The target is a bacterial SMP-30/Gluconolactonase/LRE-like region domain-containing protein: MAVQTIATYDSPCRMPNGLQWFEDELYVMDQQSDQVYVMNSEGYVTRIMDTPTENGSGITVGGGFLWTASNGITRFRDYRPTDTHVGWIYQLDLKTGAFINRWRTPDGGGIHGLEWEDGKLWVTAFNPKAIHICDPSDDMKVLETYEVPTERLHGLARDGDGIWCAHTTDQVIIKYDVETGVEQDRIQFGDDSPAPHGLSIKDGELWYSDAVMTGPGVGHDDPDREGPEIGRIKVS

The starting design is a 70-residue minibinder: MKYDLSKKQEREAAIEILGYYASGLIYNDGELPEESIEEIKEILTKEAFKYLSPEMKAVYEKYGLLKYMN

The two are predicted to dock like this:
Amino acid sequence: MAVQTIATYDSPCRMPNGLQWFEDELYVMDQQSDQVYVMNSEGYVTRIMDTPTENGSGITVGGGFLWTASNGITRFRDYRPTDTHVGWIYQLDLKTGAFINRWRTPDGGGIHGLEWEDGKLWVTAFNPKAIHICDPSDDMKVLETYEVPTERLHGLARDGDGIWCAHTTDQVIIKYDVETGVEQDRIQFGDDSPAPHGLSIKDGELWYSDAVMTGPGVGHDDPDREGPEIGRIKVS
Amino acid sequence: MKYDLSKKQEREAAIEILGYYASGLIYNDGELPEESIEEIKEILTKEAFKYLSPEMKAVYEKYGLLKYMN
């Protein structure tokens, strides 16, 4: 179906990747700085947390923790001592972003959207292109894998018996059955529209980010800028 | 050509994917599935290489993938 945008908002940061609503706060993973921006329901940034995340993508909240994922080598900021250049799933203090634990991603590098559900982490992966269900209580063991045909899986958002996944390059958000991995529905953006990265459901509406990384020939700040943005869209 | 590097969004996707594979090469000490190596060979052209960070370039040199560039 075609996208039905309800509203769009200026991004709080340069490269809003993962999104997660939790208790009326929006957590935004800034891929550029690897900080997490926390916004209240009125759209004001109330906290900015430093994290050990590198080239951050996924973010979720669950079990009383903040969860972030690294994509690997960053090219958007200077190296920090915590940068390992590989993919990790981080368990972080929800209030401060401080390190608690980490596990290898299933694929070692690439995009890792995250969604917490019933004590498990749903994790997108790059190699192969898949959605994994991982168990943080059992050393992040992969319990199930659904390979998908569409590239650049970014954010995840659980919606009933399905899970929405953003496929950034093709500008499409596809809902997969959580038990079979079979496509149930899709939302297609147009060519000039945003490219969805992070996803979160709040009050029956799907929130997305577009982490536009560059302007013409330059890395980050450009008068041609058509993002970064955060928006919310109607789901059926 | 899998990506048209004259188009900004396709160029950025190609560079991002090559960054992900570089990280995978580091993590696995050069071992990736055959299909991943074939995708790298398809994307990592001499033109794409120009857009890689020095650190990414070093990874592809270390693991012997520069010899496949078109």

The site is mostly loops, and the binder lays its first helix across them. The early part of that helix meets target R75, R152 and M213, the middle faces target G110 and F126, and the far end reaches target I73, H85 and V86. All structures and binding outcomes here are computed, not measured. Each mutant is made from the best design so far, called the parent.

## S23D

Binder S23, in helix 1, hydrogen bonds to the backbone of target I73 and H85. In predicted binding, S23D versus the parent goes to the parent. The aspartate bonds to the backbone of target G87 and forms a salt bridge with target R104, which loses its hydrogen bond to binder Y27. The new bonds apparently do not repay the ones given up.

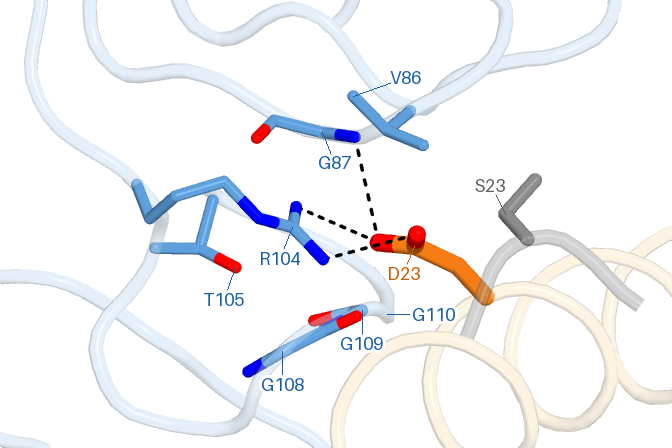
S23D near target V86, G87 and R104, with the old side chain gray, the new one orange and target residues blue. Here and below, any dashes link polar atoms that lie close in one sampled model; only those that persist from model to model count as bonds in the text.

## E12S+S23V

Binder E12 rests against target M213, while S23 makes the backbone bonds just described. Relative to the parent, E12S+S23V is predicted to bind about the same, and it is not kept. S12 only grazes M213, and V23 sits against target G72, I73, V86 and G109. Nonpolar contact may make up for the serine's lost bonds.

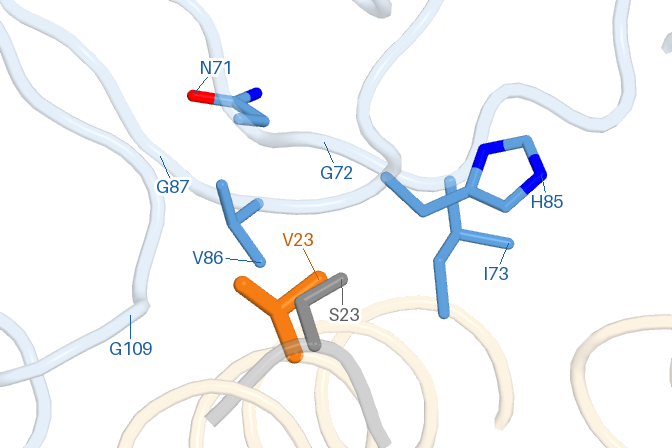
S23V among target G72, I73, V86 and G109.

## K2Q+L32S

Both positions lie in binder loops: K2 brushes target E151, and L32 has no lasting contact with the target. The model suggests that K2Q+L32S hinders recognition, so the parent stays. Neither new residue engages the target, and the contacts do not explain the loss.

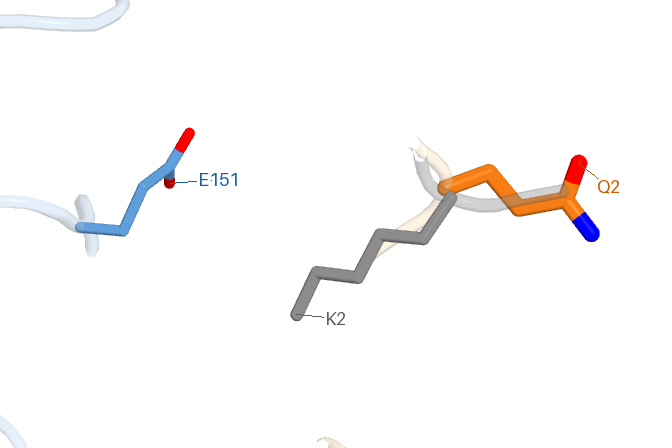
K2Q shown with target E151.

## I26E

Binder I26, late in helix 1, lies against target I73, H85 and V86. Between I26E and the parent, the parent has a large predicted advantage. The mutant cannot be placed reliably on the target. A likely reason is that a carboxylate is costly to strip of water and bury beside isoleucine and valine.

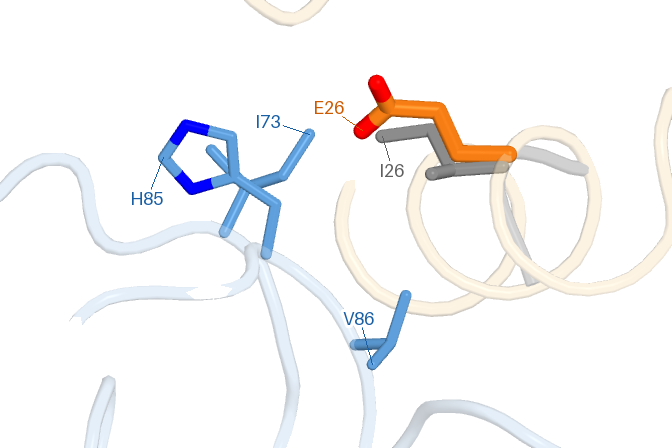
I26E overlaid on the parent's pose, beside target I73, H85 and V86.

## E16Q+I26Q

Binder E16 forms a salt bridge with target R152, and I26 covers the target's I73 and V86 patch. Relative to the parent, E16Q+I26Q is expected to bind worse and is dropped. Its placement is too uncertain to assign contacts. Losing the charge pair or the hydrophobic contact could each be responsible.

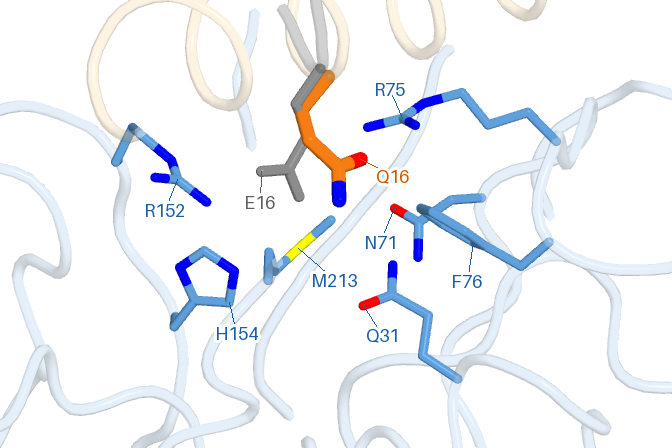
E16Q with target R75, R152 and M213.

## K8R+Q9N

Early in helix 1, binder K8 has no consistent partner and Q9 only just reaches target Q171. The model suggests that K8R+Q9N enhances recognition, and this mutant becomes the parent. R8 lies against target D222, N9 hydrogen bonds to Q171, and binder E12 gains a salt bridge with target R225. The pair seems to secure a loosely attached end of the helix, though neither mutation can take the credit alone.

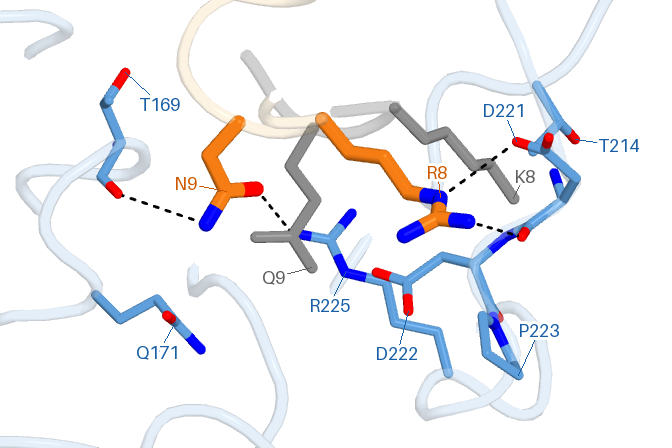
K8R+Q9N with target Q171, D222 and R225.

## Y20N

In this parent, binder Y20 contacts target N71, G110, H112 and F126, with a hydrogen bond to H112. Y20N versus the parent gives the predicted advantage to the mutant, which is carried forward. N20 fits against target G109, G110 and F126 and bonds to the G110 backbone. Glycines leave their backbone accessible, so a short amide may suit this loop better than a bulky ring.

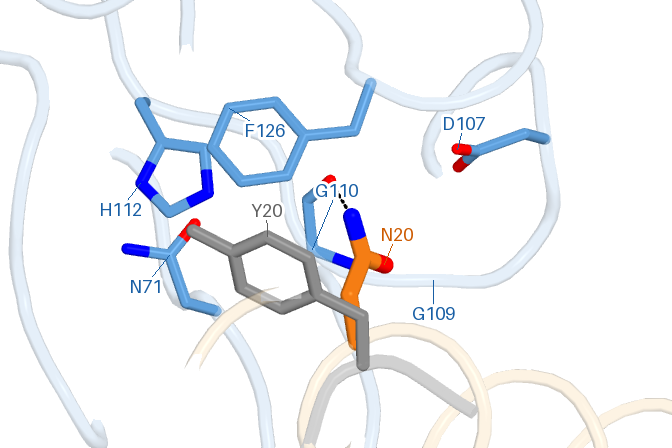
Y20N beside target G109, G110, H112 and F126.

## G24Q+Y27A

Binder G24 scarcely reaches target G108 and G109, while Y27, a turn along, leans on target V86, W88 and R104. Relative to the parent, G24Q+Y27A is predicted to bind better, and both mutations are kept. Q24 hydrogen bonds to target N127 and the backbone of target D107, and A27 sits against target V86 and G108. Binder N28 also gains a bond to the D107 backbone, and binder E16 switches its salt bridge from target R152 to R75. Glutamine plausibly fills a gap while alanine makes room nearby, but their effects cannot be separated.

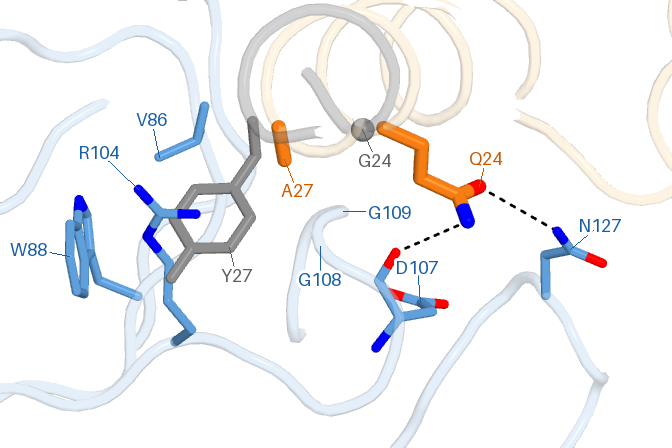
G24Q+Y27A with target V86, D107, G108 and N127.

## K2R+S53E

Binder loop residues K2 and S53 make glancing contact with target E151 and R75, respectively. The model suggests that K2R+S53E leaves recognition essentially unchanged, so the parent stays. R2 forms a salt bridge with E151, and E53 rests against R75. Charged contacts from loops may gain little over remaining in water.

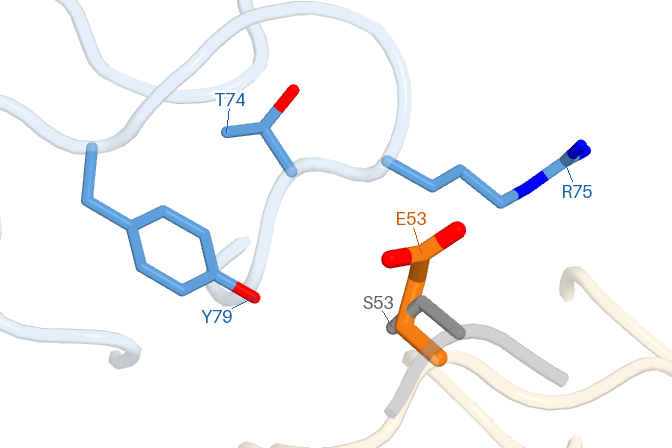
S53E near target T74, R75 and Y79.

## K2R+A13L

Binder K2 skims target E151, and A13 in helix 1 touches target T169. In computed binding, K2R+A13L versus the parent is a tie, and the parent is retained. R2 again pairs with E151, and leucine reaches target E151, R152 and T169. Binder Y3, I15 and E16 each lose some packing, so the larger residue may simply redistribute contact.

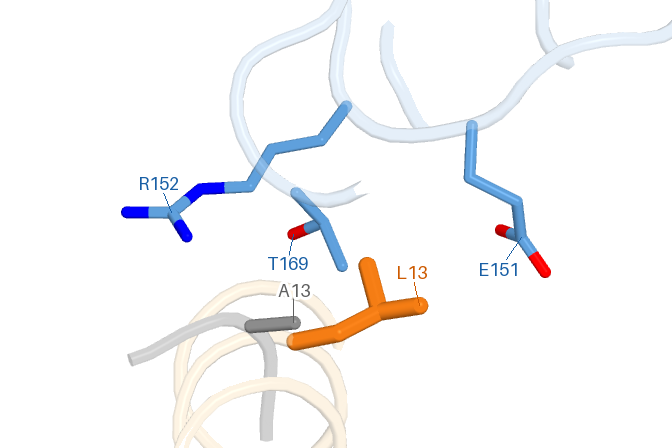
A13L with target E151, R152 and T169.

## R8K+S23Q

Binder R8 lies against target D222 and R225, and S23 now bonds to the backbone of target N71, I73 and H85. Relative to the parent, R8K+S23Q is predicted to bind worse and is discarded. K8 keeps the D222 contact and stays near the like charge of R225. Q23 bonds to the backbone of target N71 and G72, giving up I73 and H85. Glutamine may fit the serine's niche less well, although R8K could contribute.

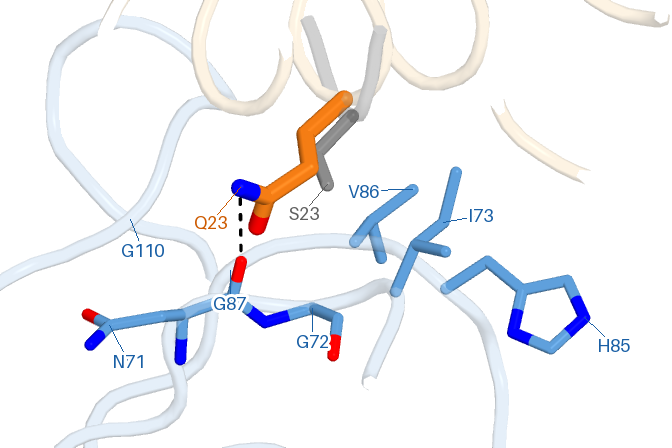
S23Q among target N71, G72, I73 and H85.

## R8K+A13I

Binder R8 contacts target D222 and R225, while A13 meets target T169. According to the model, R8K+A13I has no clear effect on recognition, and it is not adopted. K8 still touches D222, and I13 leans on target R152. That lysine is tolerated here points toward S23Q as the problem in the previous mutant, without proving it.

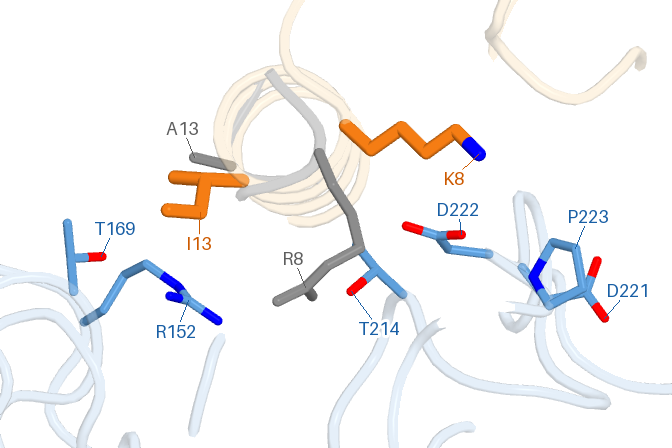
R8K+A13I with target R152, T169 and D222, the parent overlaid on the mutant's pose.

## E16S+S23E

Binder E16 pairs with target R75 and touches target R152 and M213, while S23 holds its backbone bonds. E16S+S23E against the parent is a predicted draw, so nothing is carried forward. S16 makes only faint contact, and E23 bonds to the backbone of target I73 and G110. The E16 salt bridge looks dispensable in this combination, though one mutation could be masking the other.

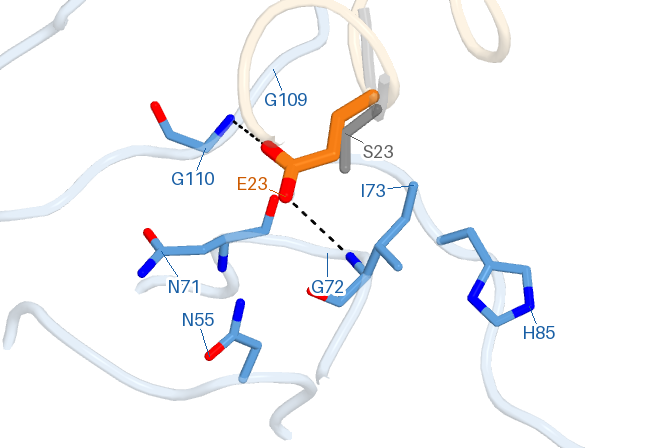
S23E with target N71, G72, I73 and G110.

## R11K

Binder R11, in helix 1, forms a salt bridge with target D222. Relative to the parent, R11K is expected to bind about equally, and arginine stays. The lysine lies against target T214 instead, while binder K2 picks up a salt bridge with target E151. Either the D222 bridge is worth little or shifts elsewhere offset its loss.

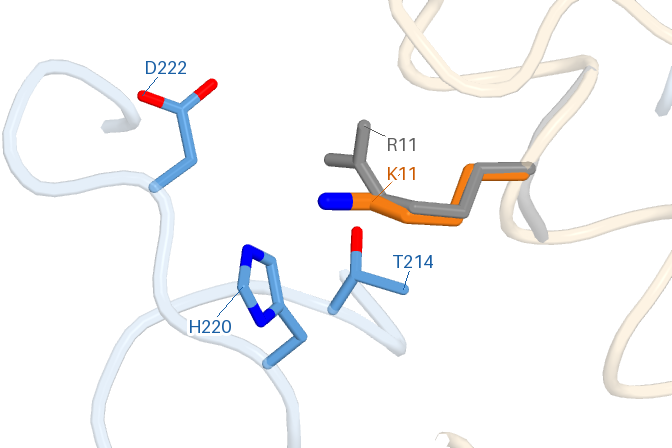
R11K near target T214, H220 and D222.

## R8Y+E16Y

Both binder residues have charged neighbours on the target: D222 and R225 for R8, and R75 and R152 for E16. The model suggests that R8Y+E16Y severely hinders recognition, and the parent stands. No dependable arrangement of the complex emerges. Swapping flexible charged side chains for rings may spoil both fit and electrostatics, but the blame cannot be divided.

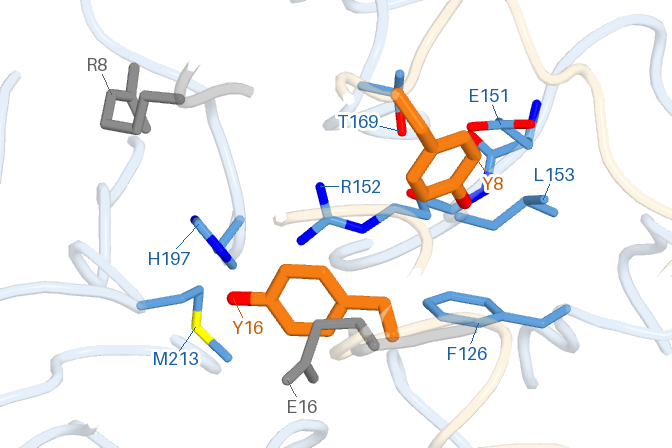
R8Y+E16Y overlaid on the parent's pose, with target F126, E151, R152 and M213.

## R8F+Q24L

Binder R8 sits by target D222 and R225, and Q24 links the target's D107 backbone and N127 through hydrogen bonds. For R8F+Q24L versus the parent, the prediction favors the parent by a wide margin. F8 contacts target V212, H220, D222 and R225, and L24 contacts target G108, G109 and N127. Neither side chain can hydrogen bond, so they probably cover polar groups without satisfying them.

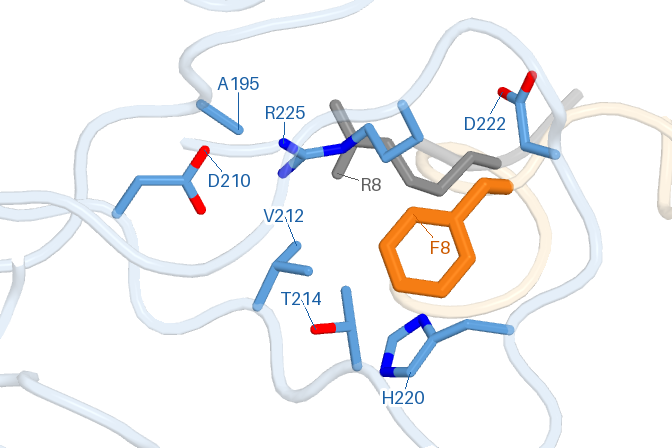
R8F among target V212, H220, D222 and R225.

## E55Q

Binder E55, in helix 4, rests against target I73 and Y79. Relative to the parent, E55Q is predicted to bind much the same and is not kept. Glutamine touches the same residues, which suggests that the charge matters little here.

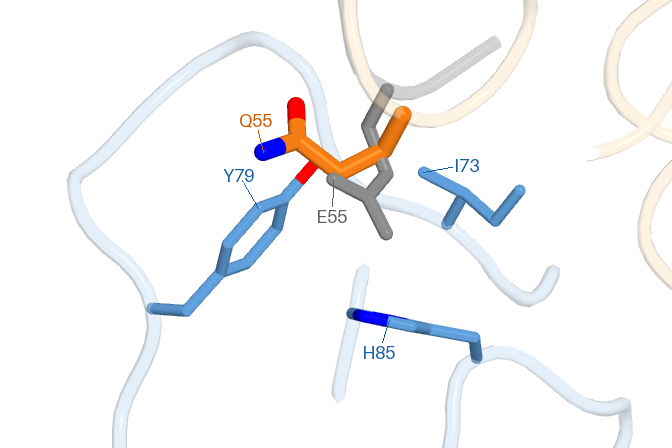
E55Q beside target I73, Y79 and H85.

## What this target wants

The best design carries K8R+Q9N+Y20N+G24Q+Y27A and is predicted to bind far better than the start, with a confidently modelled interface. Its sequence is: MKYDLSKRNEREAAIEILGNYASQLIANDGELPEESIEEIKEILTKEAFKYLSPEMKAVYEKYGLLKYMN

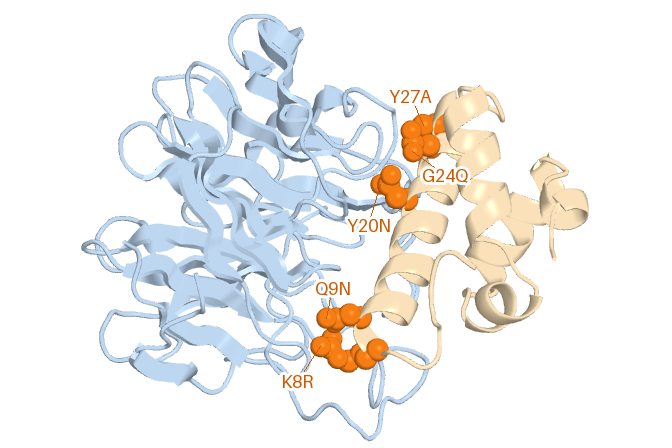
The whole final complex, with the target pale blue, the binder pale orange and side chains that differ from the start as orange spheres.

The predictions favor a helix that hydrogen bonds to the target's exposed backbone. Binder positions 20, 23 and 24 form the center: asparagine at 20 for target G110, serine at 23 for target N71, I73 and H85, and glutamine at 24 for target D107 and N127, accompanied by a small alanine at 27. Of the kept mutations, only Y20N shows its benefit in isolation. Position 23 has some latitude, since valine and glutamate tie in double mutants, whereas aspartate alone and glutamine with R8K fare worse.

At the far end of the helix, the predictions favor a hydrophobic residue at binder position 26 against target I73 and V86. At the near end, they favor arginine at 8 together with asparagine at 9, facing target D222 and Q171, though lysine at 8 can be tolerated.

Mutants with more bulk at binder position 13, an added salt bridge from position 2, or conservative swaps at 11 and 55 bring no predicted gain. The changes to avoid are a charged or polar residue at 26 and, at least in the pairs tried, an aromatic ring at 8 combined with tyrosine at 16 or leucine at 24.